The target was 2-phospho-L-lactate guanylyltransferase from Arhodomonas aquaeolei.

Target sequence: MSRHLLIFAKPPLRGRVKTRLARRIGDRAALAAYRGLLRDTVVRLAGAGGARLTVVGAGAPHPALRRLAERHGGDFRTQGPGDLGARMERALRRVLAGGGLPVIVGADCAGVTRAHVTGAFAALEAGAGVVLAPAEDGGYALVGASRPVPEAFVRMPWGDPRLMPRTRRRLAAAGVPLTELAPAWDVDDWRDLHRWRRERGRRPLGGRPRHGYP

Starting minibinder sequence: DDELELEAEDALIVLQAAYRIYRSSDDDDGMSAADRREFFDLWVRKIYNSFDPDSAEQILSAFAAS

Computed backbone of the complex, before any changes:
Amino acid sequence: MSRHLLIFAKPPLRGRVKTRLARRIGDRAALAAYRGLLRDTVVRLAGAGGARLTVVGAGAPHPALRRLAERHGGDFRTQGPGDLGARMERALRRVLAGGGLPVIVGADCAGVTRAHVTGAFAALEAGAGVVLAPAEDGGYALVGASRPVPEAFVRMPWGDPRLMPRTRRRLAAAGVPLTELAPAWDVDDWRDLHRWRRERGRRPLGGRPRHGYP
Amino acid sequence: DDELELEAEDALIVLQAAYRIYRSSDDDDGMSAADRREFFDLWVRKIYNSFDPDSAEQILSAFAAS
């Protein structure tokens, strides 16, 4: 009953990430912010819940994502084709087919904590079919499953505030036990970027080696 | 690794963007002048936390000269 944390990430390509943020601060600054968010998420959540780490990259394999995963004791995979629902369902199913428990978190979900991750695995082990951490924007920042649940992922309004209500309704109709964790948040615009820097500035970041970064 | 680490050139670009936000009088996002100043200050702190002291001072000197 191995625990698997899957961090979904876009490759850090200029003009391809954080486009709303880029409209305010420029695409180069937005890329730099995204790279920081990606590192922050992997560093904070690596090893959470005793889980094996995988970084799951959108599109073509990107060496930066692979190296980030390997540096933190994890491995790397690609999400494959299809919309976000198809990509998530396939990643969850692969872990389940191997006899593990999967939890997916987005790389820009700065509000997801180690407690969220540990609580997600605990809920699945306690009998939840699906676990979710709702996002403040009406979607979710974390999803895990203890069995294949394609009905949670097909024909869903990704990016729409009605995502969570529809997900709840479909799981109820399918008789799939759902556990919801505390809400989390992700970074989309510069207000969220400010929140991110403020939240990280209030907490100790731990010791920083004088000689380079890991 | 190197591709994901904050590079000095990018740090300067982010700091310049944060400074433009700090100087902006438009408040279309509901953020106060104090919040805008804090955002800039937090990026200065990020630079000091991400670089050795000499490199951080070089970035801030380049910013001040721009």

All structures and binding outcomes here, however plausible, are computational predictions rather than measurements.

## Step 1: E5I, L42F, S50T

On the matter of E5I, L42F and S50T, predicted binding suffered greatly. In the starting binder, Glu5 made a backbone hydrogen bond to target Arg35, Leu42 rested against target Arg197 and Arg198, and Ser50 had no lasting contact. The variant could not be placed reliably on the target, so there were no new contacts to explain the loss. The starting design remained the baseline.

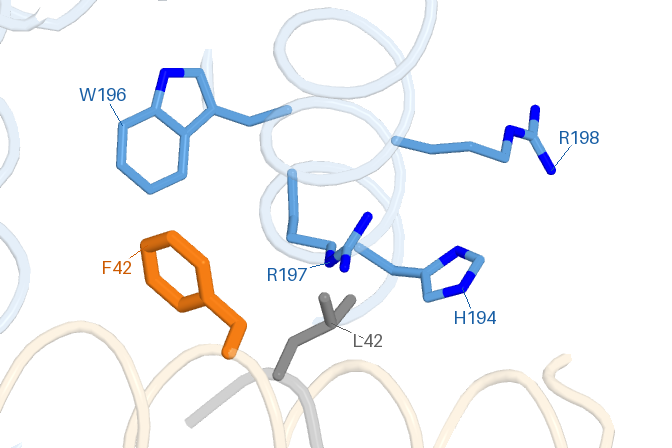
L42F near target His194, Trp196, Arg197 and Arg198, with the old side chain gray, the new one orange and target residues blue. Each close-up shows one of several predicted models, with close polar atoms joined by dashes; the discussion ignores those that don't recur across predictions.

## Step 2: F39H, R45Q, K46D

Variant F39H/R45Q/K46D behaved as an improved binder in the model. All three positions lay on the binder's second helix. Lys46 had held a positive charge beside target Arg197, whereas Asp46 formed a salt bridge with it. His39 kept the old phenylalanine's packing against target Trp190, Leu193 and His194, reached Arg197 and added a hydrogen bond to Trp190. Gln45 gave up the arginine's hydrogen bond to the backbone of target Gly201.

The binder also shifted, and its Asp26 paired with target Arg24. Turning repulsion into attraction plausibly helped, although no mutation was tested alone. All three entered the baseline.

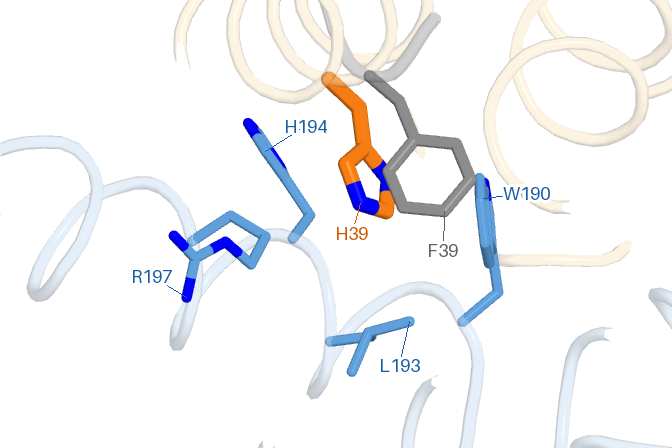
F39H with target Trp190, Leu193, His194 and Arg197.

## Step 3: A17V

Introducing A17V gave no appreciable shift in predicted binding. Ala17, on the binder's first helix, lay against target Ile25. The larger valine kept that contact and also reached Trp190, but the extra nonpolar contact brought no evident benefit. The baseline kept alanine.

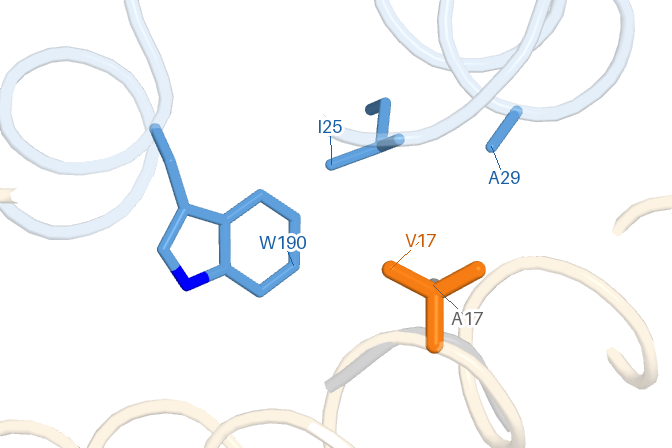
A17V with target Ile25, Ala29 and Trp190.

## Step 4: L4I

With L4I, predicted binding improved. Near the start of the first helix, binder Leu4 had packed against target Leu38, Ala64 and Leu68. Isoleucine retained these and added Pro12 and Arg39, while the binder moved and its Glu3 gained a salt bridge to target Arg71. Isoleucine is the same size as leucine but branches closer to the backbone, a shape that may have suited this largely nonpolar patch. Ile4 was carried forward.

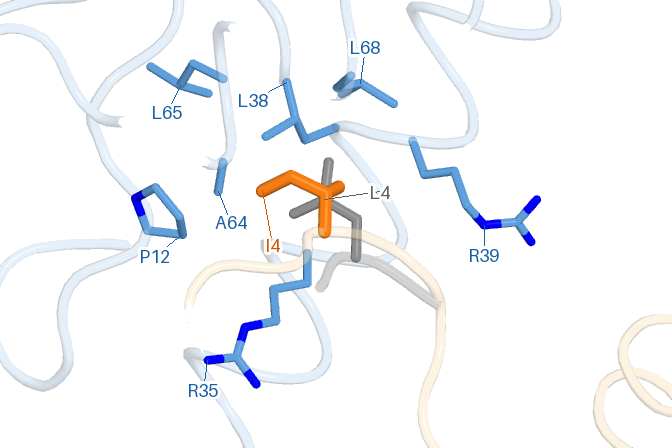
L4I among target Pro12, Arg35, Leu38, Arg39, Ala64, Leu65 and Leu68.

## Step 5: V14L, S50N

Variant V14L/S50N was modelled as roughly equivalent to the baseline. On the first helix, Val14 had touched target Ala32, and leucine spread across Ala29, Ala32 and Ala33. Position 50, on the second helix, only grazed the target as either serine or asparagine. As the binder shifted, its His39 lost a hydrogen bond to the backbone of target His194, and its Trp43 left target Trp196. Gains and losses may have cancelled, and neither mutation was kept.

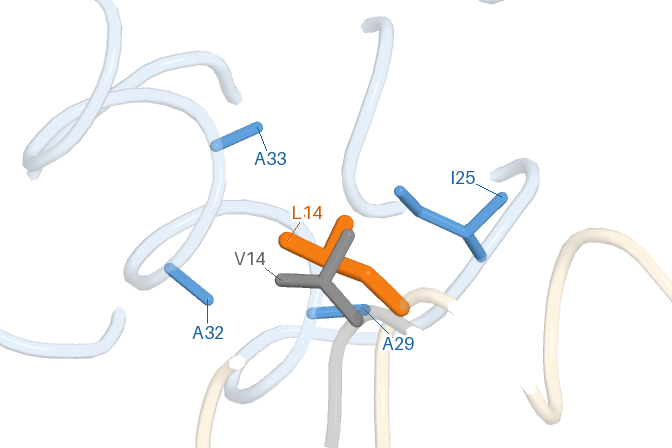
V14L with target Ile25, Ala29, Ala32 and Ala33.

## Step 6: I4L, S50N

Introducing I4L and S50N brought a decline in predicted binding. Back as leucine, binder residue 4 exchanged target Arg39 for Arg35, and the bridge from binder Glu3 to target Arg71 disappeared. Asn50 now touched target Pro204 and Leu205 and hydrogen-bonded to the latter's backbone. Since leucine had also done worse in step 4, the reversion was the likelier cause. The baseline was unchanged.

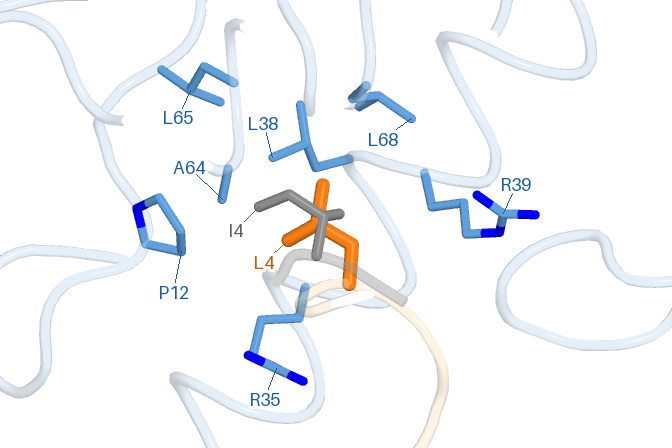
I4L among target Pro12, Arg35, Leu38, Arg39, Ala64, Leu65 and Leu68.

## Step 7: L6V, E38V, A64E

As for L6V, E38V and A64E, computed binding suffered badly. Binder Glu38 had hydrogen-bonded to target His194 and formed a salt bridge with Arg198. Valine, short and nonpolar, could do neither. Position 6 stayed marginal, while Glu64 on the third helix traded alanine's contact with target His211 for a salt bridge to Arg210 and a hydrogen bond to Tyr213. The binder also lost its Asp26 bridge and the His39 bond to target Trp190.

Removing Glu38 was a plausible cause, though not an isolated one. The baseline stood.

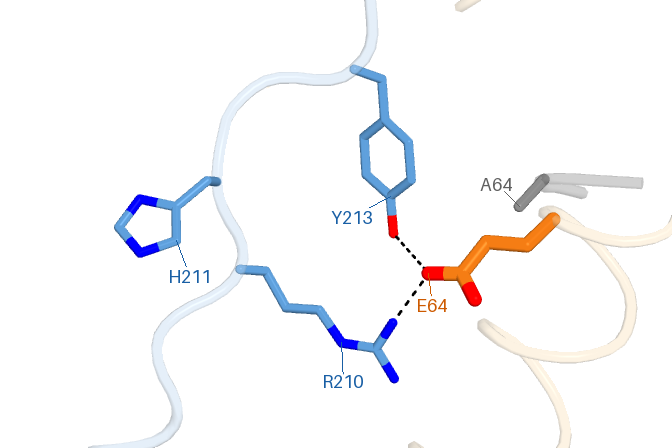
A64E with target Arg210, His211 and Tyr213.

## Step 8: A17L, Y19F, D26E

Variant A17L/Y19F/D26E behaved as a severely compromised binder in the prediction. In the baseline, Ala17 met target Ile25, Tyr19 met target Pro214, and Asp26 in the loop paired with target Arg24. The model found no dependable arrangement for the variant, leaving the cause unresolved. Leucine might have been too large where valine had fitted, but the other mutations could equally have mattered. None was retained.

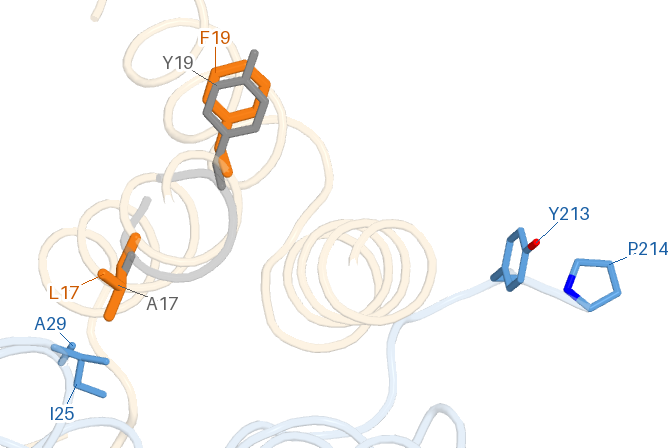
A17L and Y19F with target Ile25, Ala29, Tyr213 and Pro214.

## Step 9: V14Y

Introducing V14Y produced a large decline in predicted binding. Binder Val14 had sat against target Ala32, whereas tyrosine reached Ala29, Ala33, Trp190 and Leu193. Meanwhile binder Trp43 lost target Leu193, His39 lost its bond to the His194 backbone, and binder Arg36 came close to the like charge of target Arg24.

The ring probably intruded where the second helix needed to settle. Leucine had been tolerated here alongside S50N, suggesting limited spare room. The baseline kept valine.

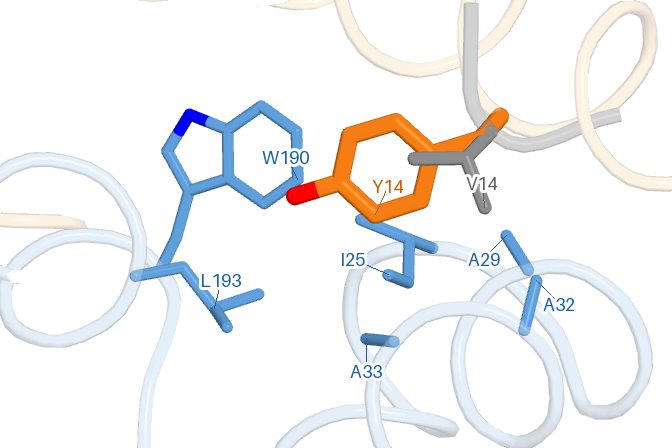
V14Y with target Ile25, Ala29, Ala32, Ala33, Trp190 and Leu193.

## Step 10: L60F

In the case of L60F, predicted binding was essentially unaffected. Leu60, on the binder's third helix, had touched target Pro209, while phenylalanine found no consistent partner. The binder shifted, and its Asp10 gained a salt bridge to target Arg39. The proline contact was apparently dispensable, or else the new bridge made up for it. Leu60 stayed.

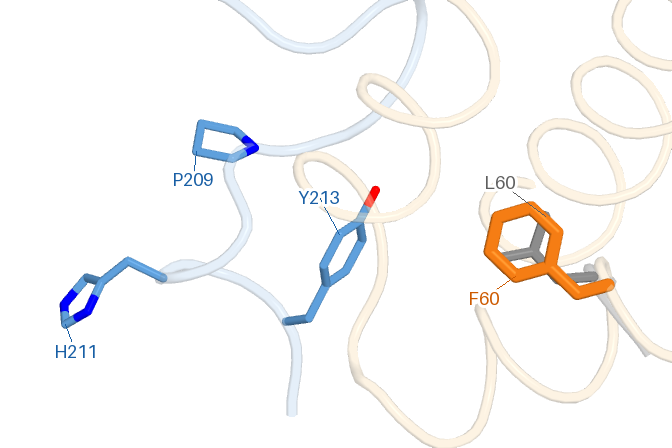
L60F with target Pro209, His211 and Tyr213.

## Step 11: E7K, R20E, D35Q

Variant E7K/R20E/D35Q was predicted to be a much weaker binder. Binder Glu7 had lacked a regular partner, but lysine placed a positive charge near target Arg35. Glu20 removed the old arginine's unfavorable approach to target Arg24 without forming a contact of its own. Gln35 touched target His194 as aspartate had, but carried no charge.

Although the net charge was unchanged by the two reversals, its placement beside the target's arginines may have worsened, and D35Q removed an acid besides. The individual effects could not be separated, and the variant was dropped.

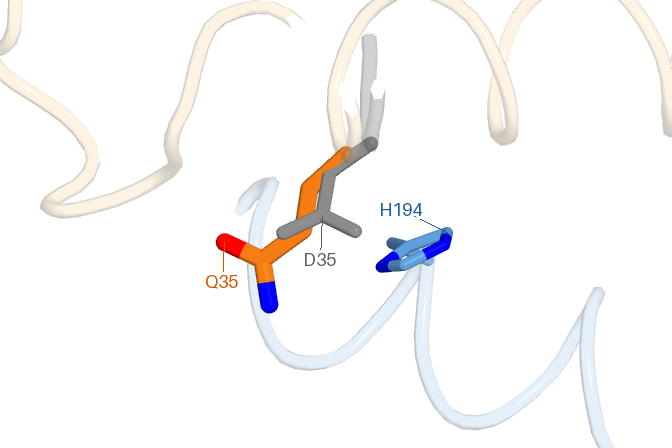
D35Q beside target His194.

## Step 12: G30W, M31W

Introducing G30W and M31W led to a steep fall in computed binding. In the binder's loop, Gly30 had just brushed target Arg191, and Met31 had packed against Arg191 and His194. Trp30 now lay against target Trp190 and Arg191, and Trp31 against Trp190 and His194. Neighboring binder Asp29, however, lost its packing with target Arg24 and Trp190. The bulky rings may have displaced the loop, or the loop may have needed glycine's flexibility. Neither mutation was kept.

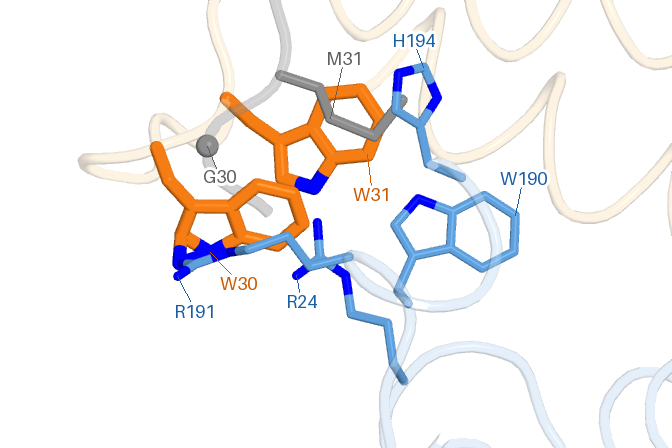
M31W and G30W with target Arg24, Trp190, Arg191 and His194.

## Step 13: I4V, F40R, S61I

With I4V, F40R and S61I, predicted binding suffered heavily. Binder Ile4 had occupied the patch around target Leu38 and Leu68, Phe40 had touched target Tyr213, and Ser61 had hydrogen-bonded to target His211. In the shifted complex, none of the replacements held a lasting contact. Valine may have been too short, and arginine added positive charge against an arginine-rich target, but neither explanation was tested alone. The baseline was retained.

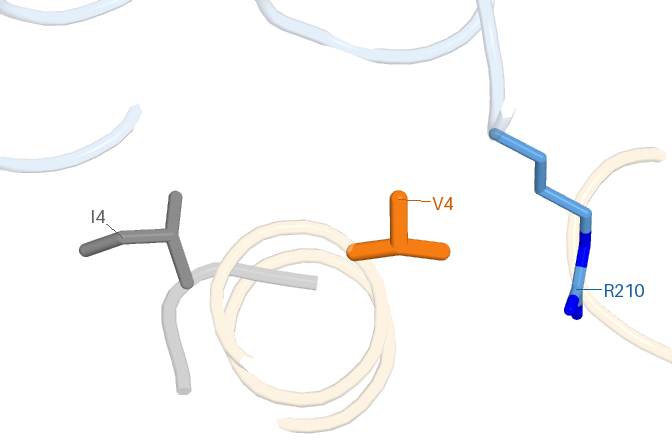
I4V with target Arg210, the old binder laid onto the new pose.

## Step 14: D35E, S50N

Variant D35E/S50N behaved as an improved binder in the calculation. On the second helix, Asp35 had only packed against target His194. Glutamate, longer by one methylene, kept that contact and formed a salt bridge with target Arg191. Asn50 had no persistent partner, and both earlier variants containing it had failed to improve. The longer acid was therefore the likelier contributor, though it was never tried alone. Both mutations entered the baseline.

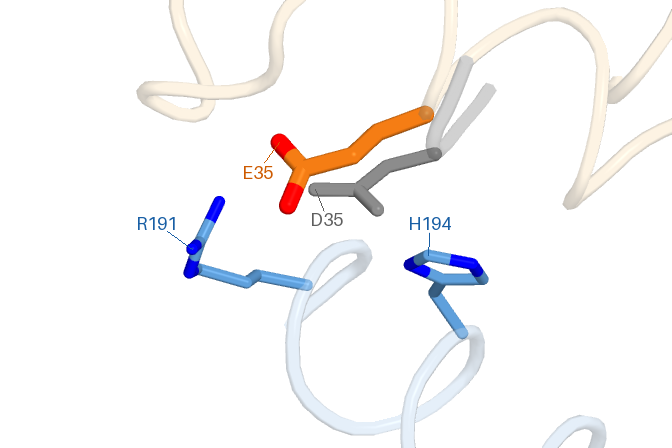
D35E with target Arg191 and His194.

## Step 15: E3D, L6Q

Introducing E3D and L6Q gave no real shift in predicted binding. Binder Glu3 by now only skimmed target Arg71, whereas aspartate formed salt bridges with Arg67 and Arg71. Gln6 rested against target Arg35 much as leucine had. Salt bridges at an exposed helix end must compete with water, which may explain why these brought no benefit. The baseline did not change.

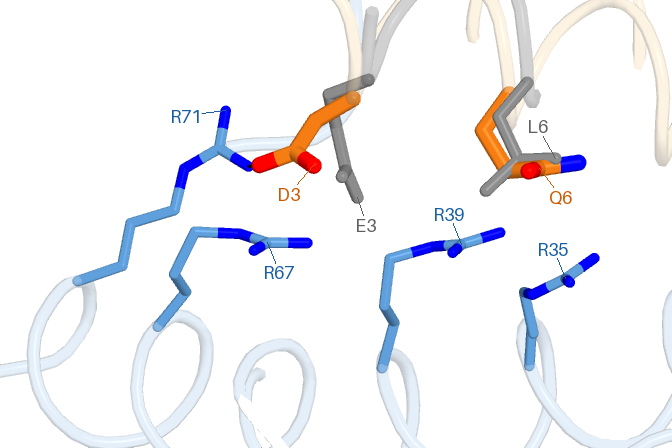
E3D and L6Q with target Arg35, Arg39, Arg67 and Arg71.

## Step 16: L6Q

On the matter of L6Q alone, predicted binding was about the same. Binder residue 6 packed against target Arg35 as either leucine or glutamine, and binder Glu7 gained a salt bridge to target Arg210. The position seemed to accept polar and nonpolar side chains of similar length. Leu6 was kept.

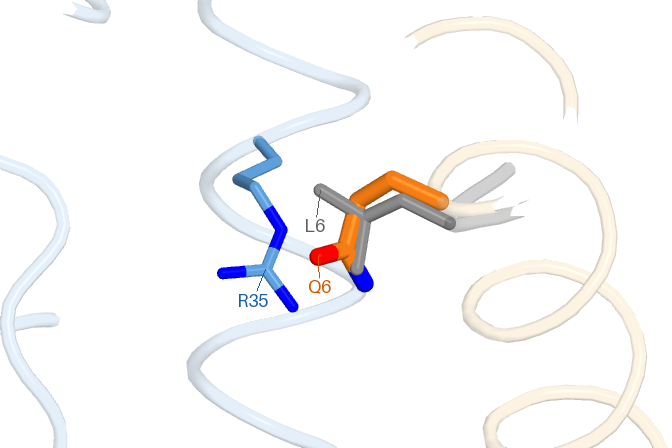
L6Q beside target Arg35.

## The final design and the target's preferences

The best design was the baseline from step 14, carrying L4I, D35E, F39H, R45Q, K46D and S50N. It was predicted to bind far better than the start, with a confidently modelled interface.

Final sequence: DDEIELEAEDALIVLQAAYRIYRSSDDDDGMSAAERREHFDLWVQDIYNNFDPDSAEQILSAFAAS

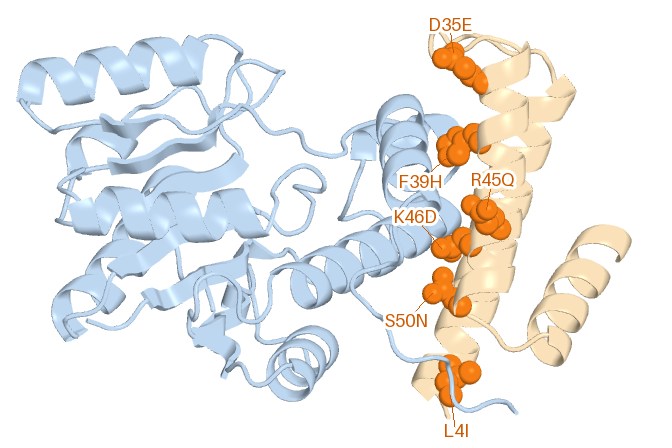
The final complex, with the target pale blue, the binder pale orange and side chains differing from the start as orange spheres.

The predictions favored acids placed within reach of the target's arginines. Binder Asp10 paired with Arg35, Asp26 and Asp29 with Arg24, Glu35 with Arg191, Glu38 with Arg198, and Asp46 with Arg197. On the second helix, His39 supplied a ring that could both pack and hydrogen-bond around target Trp190 and His194, while Leu42 and Trp43 provided nonpolar bulk against target Arg197 and its neighbors.

On the first helix, the predictions favored small or medium nonpolar side chains at positions 13, 14, 17, 18 and 21, facing target Ile25, Ala29, Ala32, Trp190 and nearby residues. Isoleucine was preferred to leucine at position 4, although it was not among the final model's steady contacts. Positions 3, 6 and 60 tolerated the substitutions tried without gain.

The clearest thing to avoid was tyrosine at position 14. With less certainty, because the mutations came in groups, the predictions also disfavored tryptophans at loop positions 30 and 31, loss of the acids at 35 and 38, and positive charges facing the target's arginines.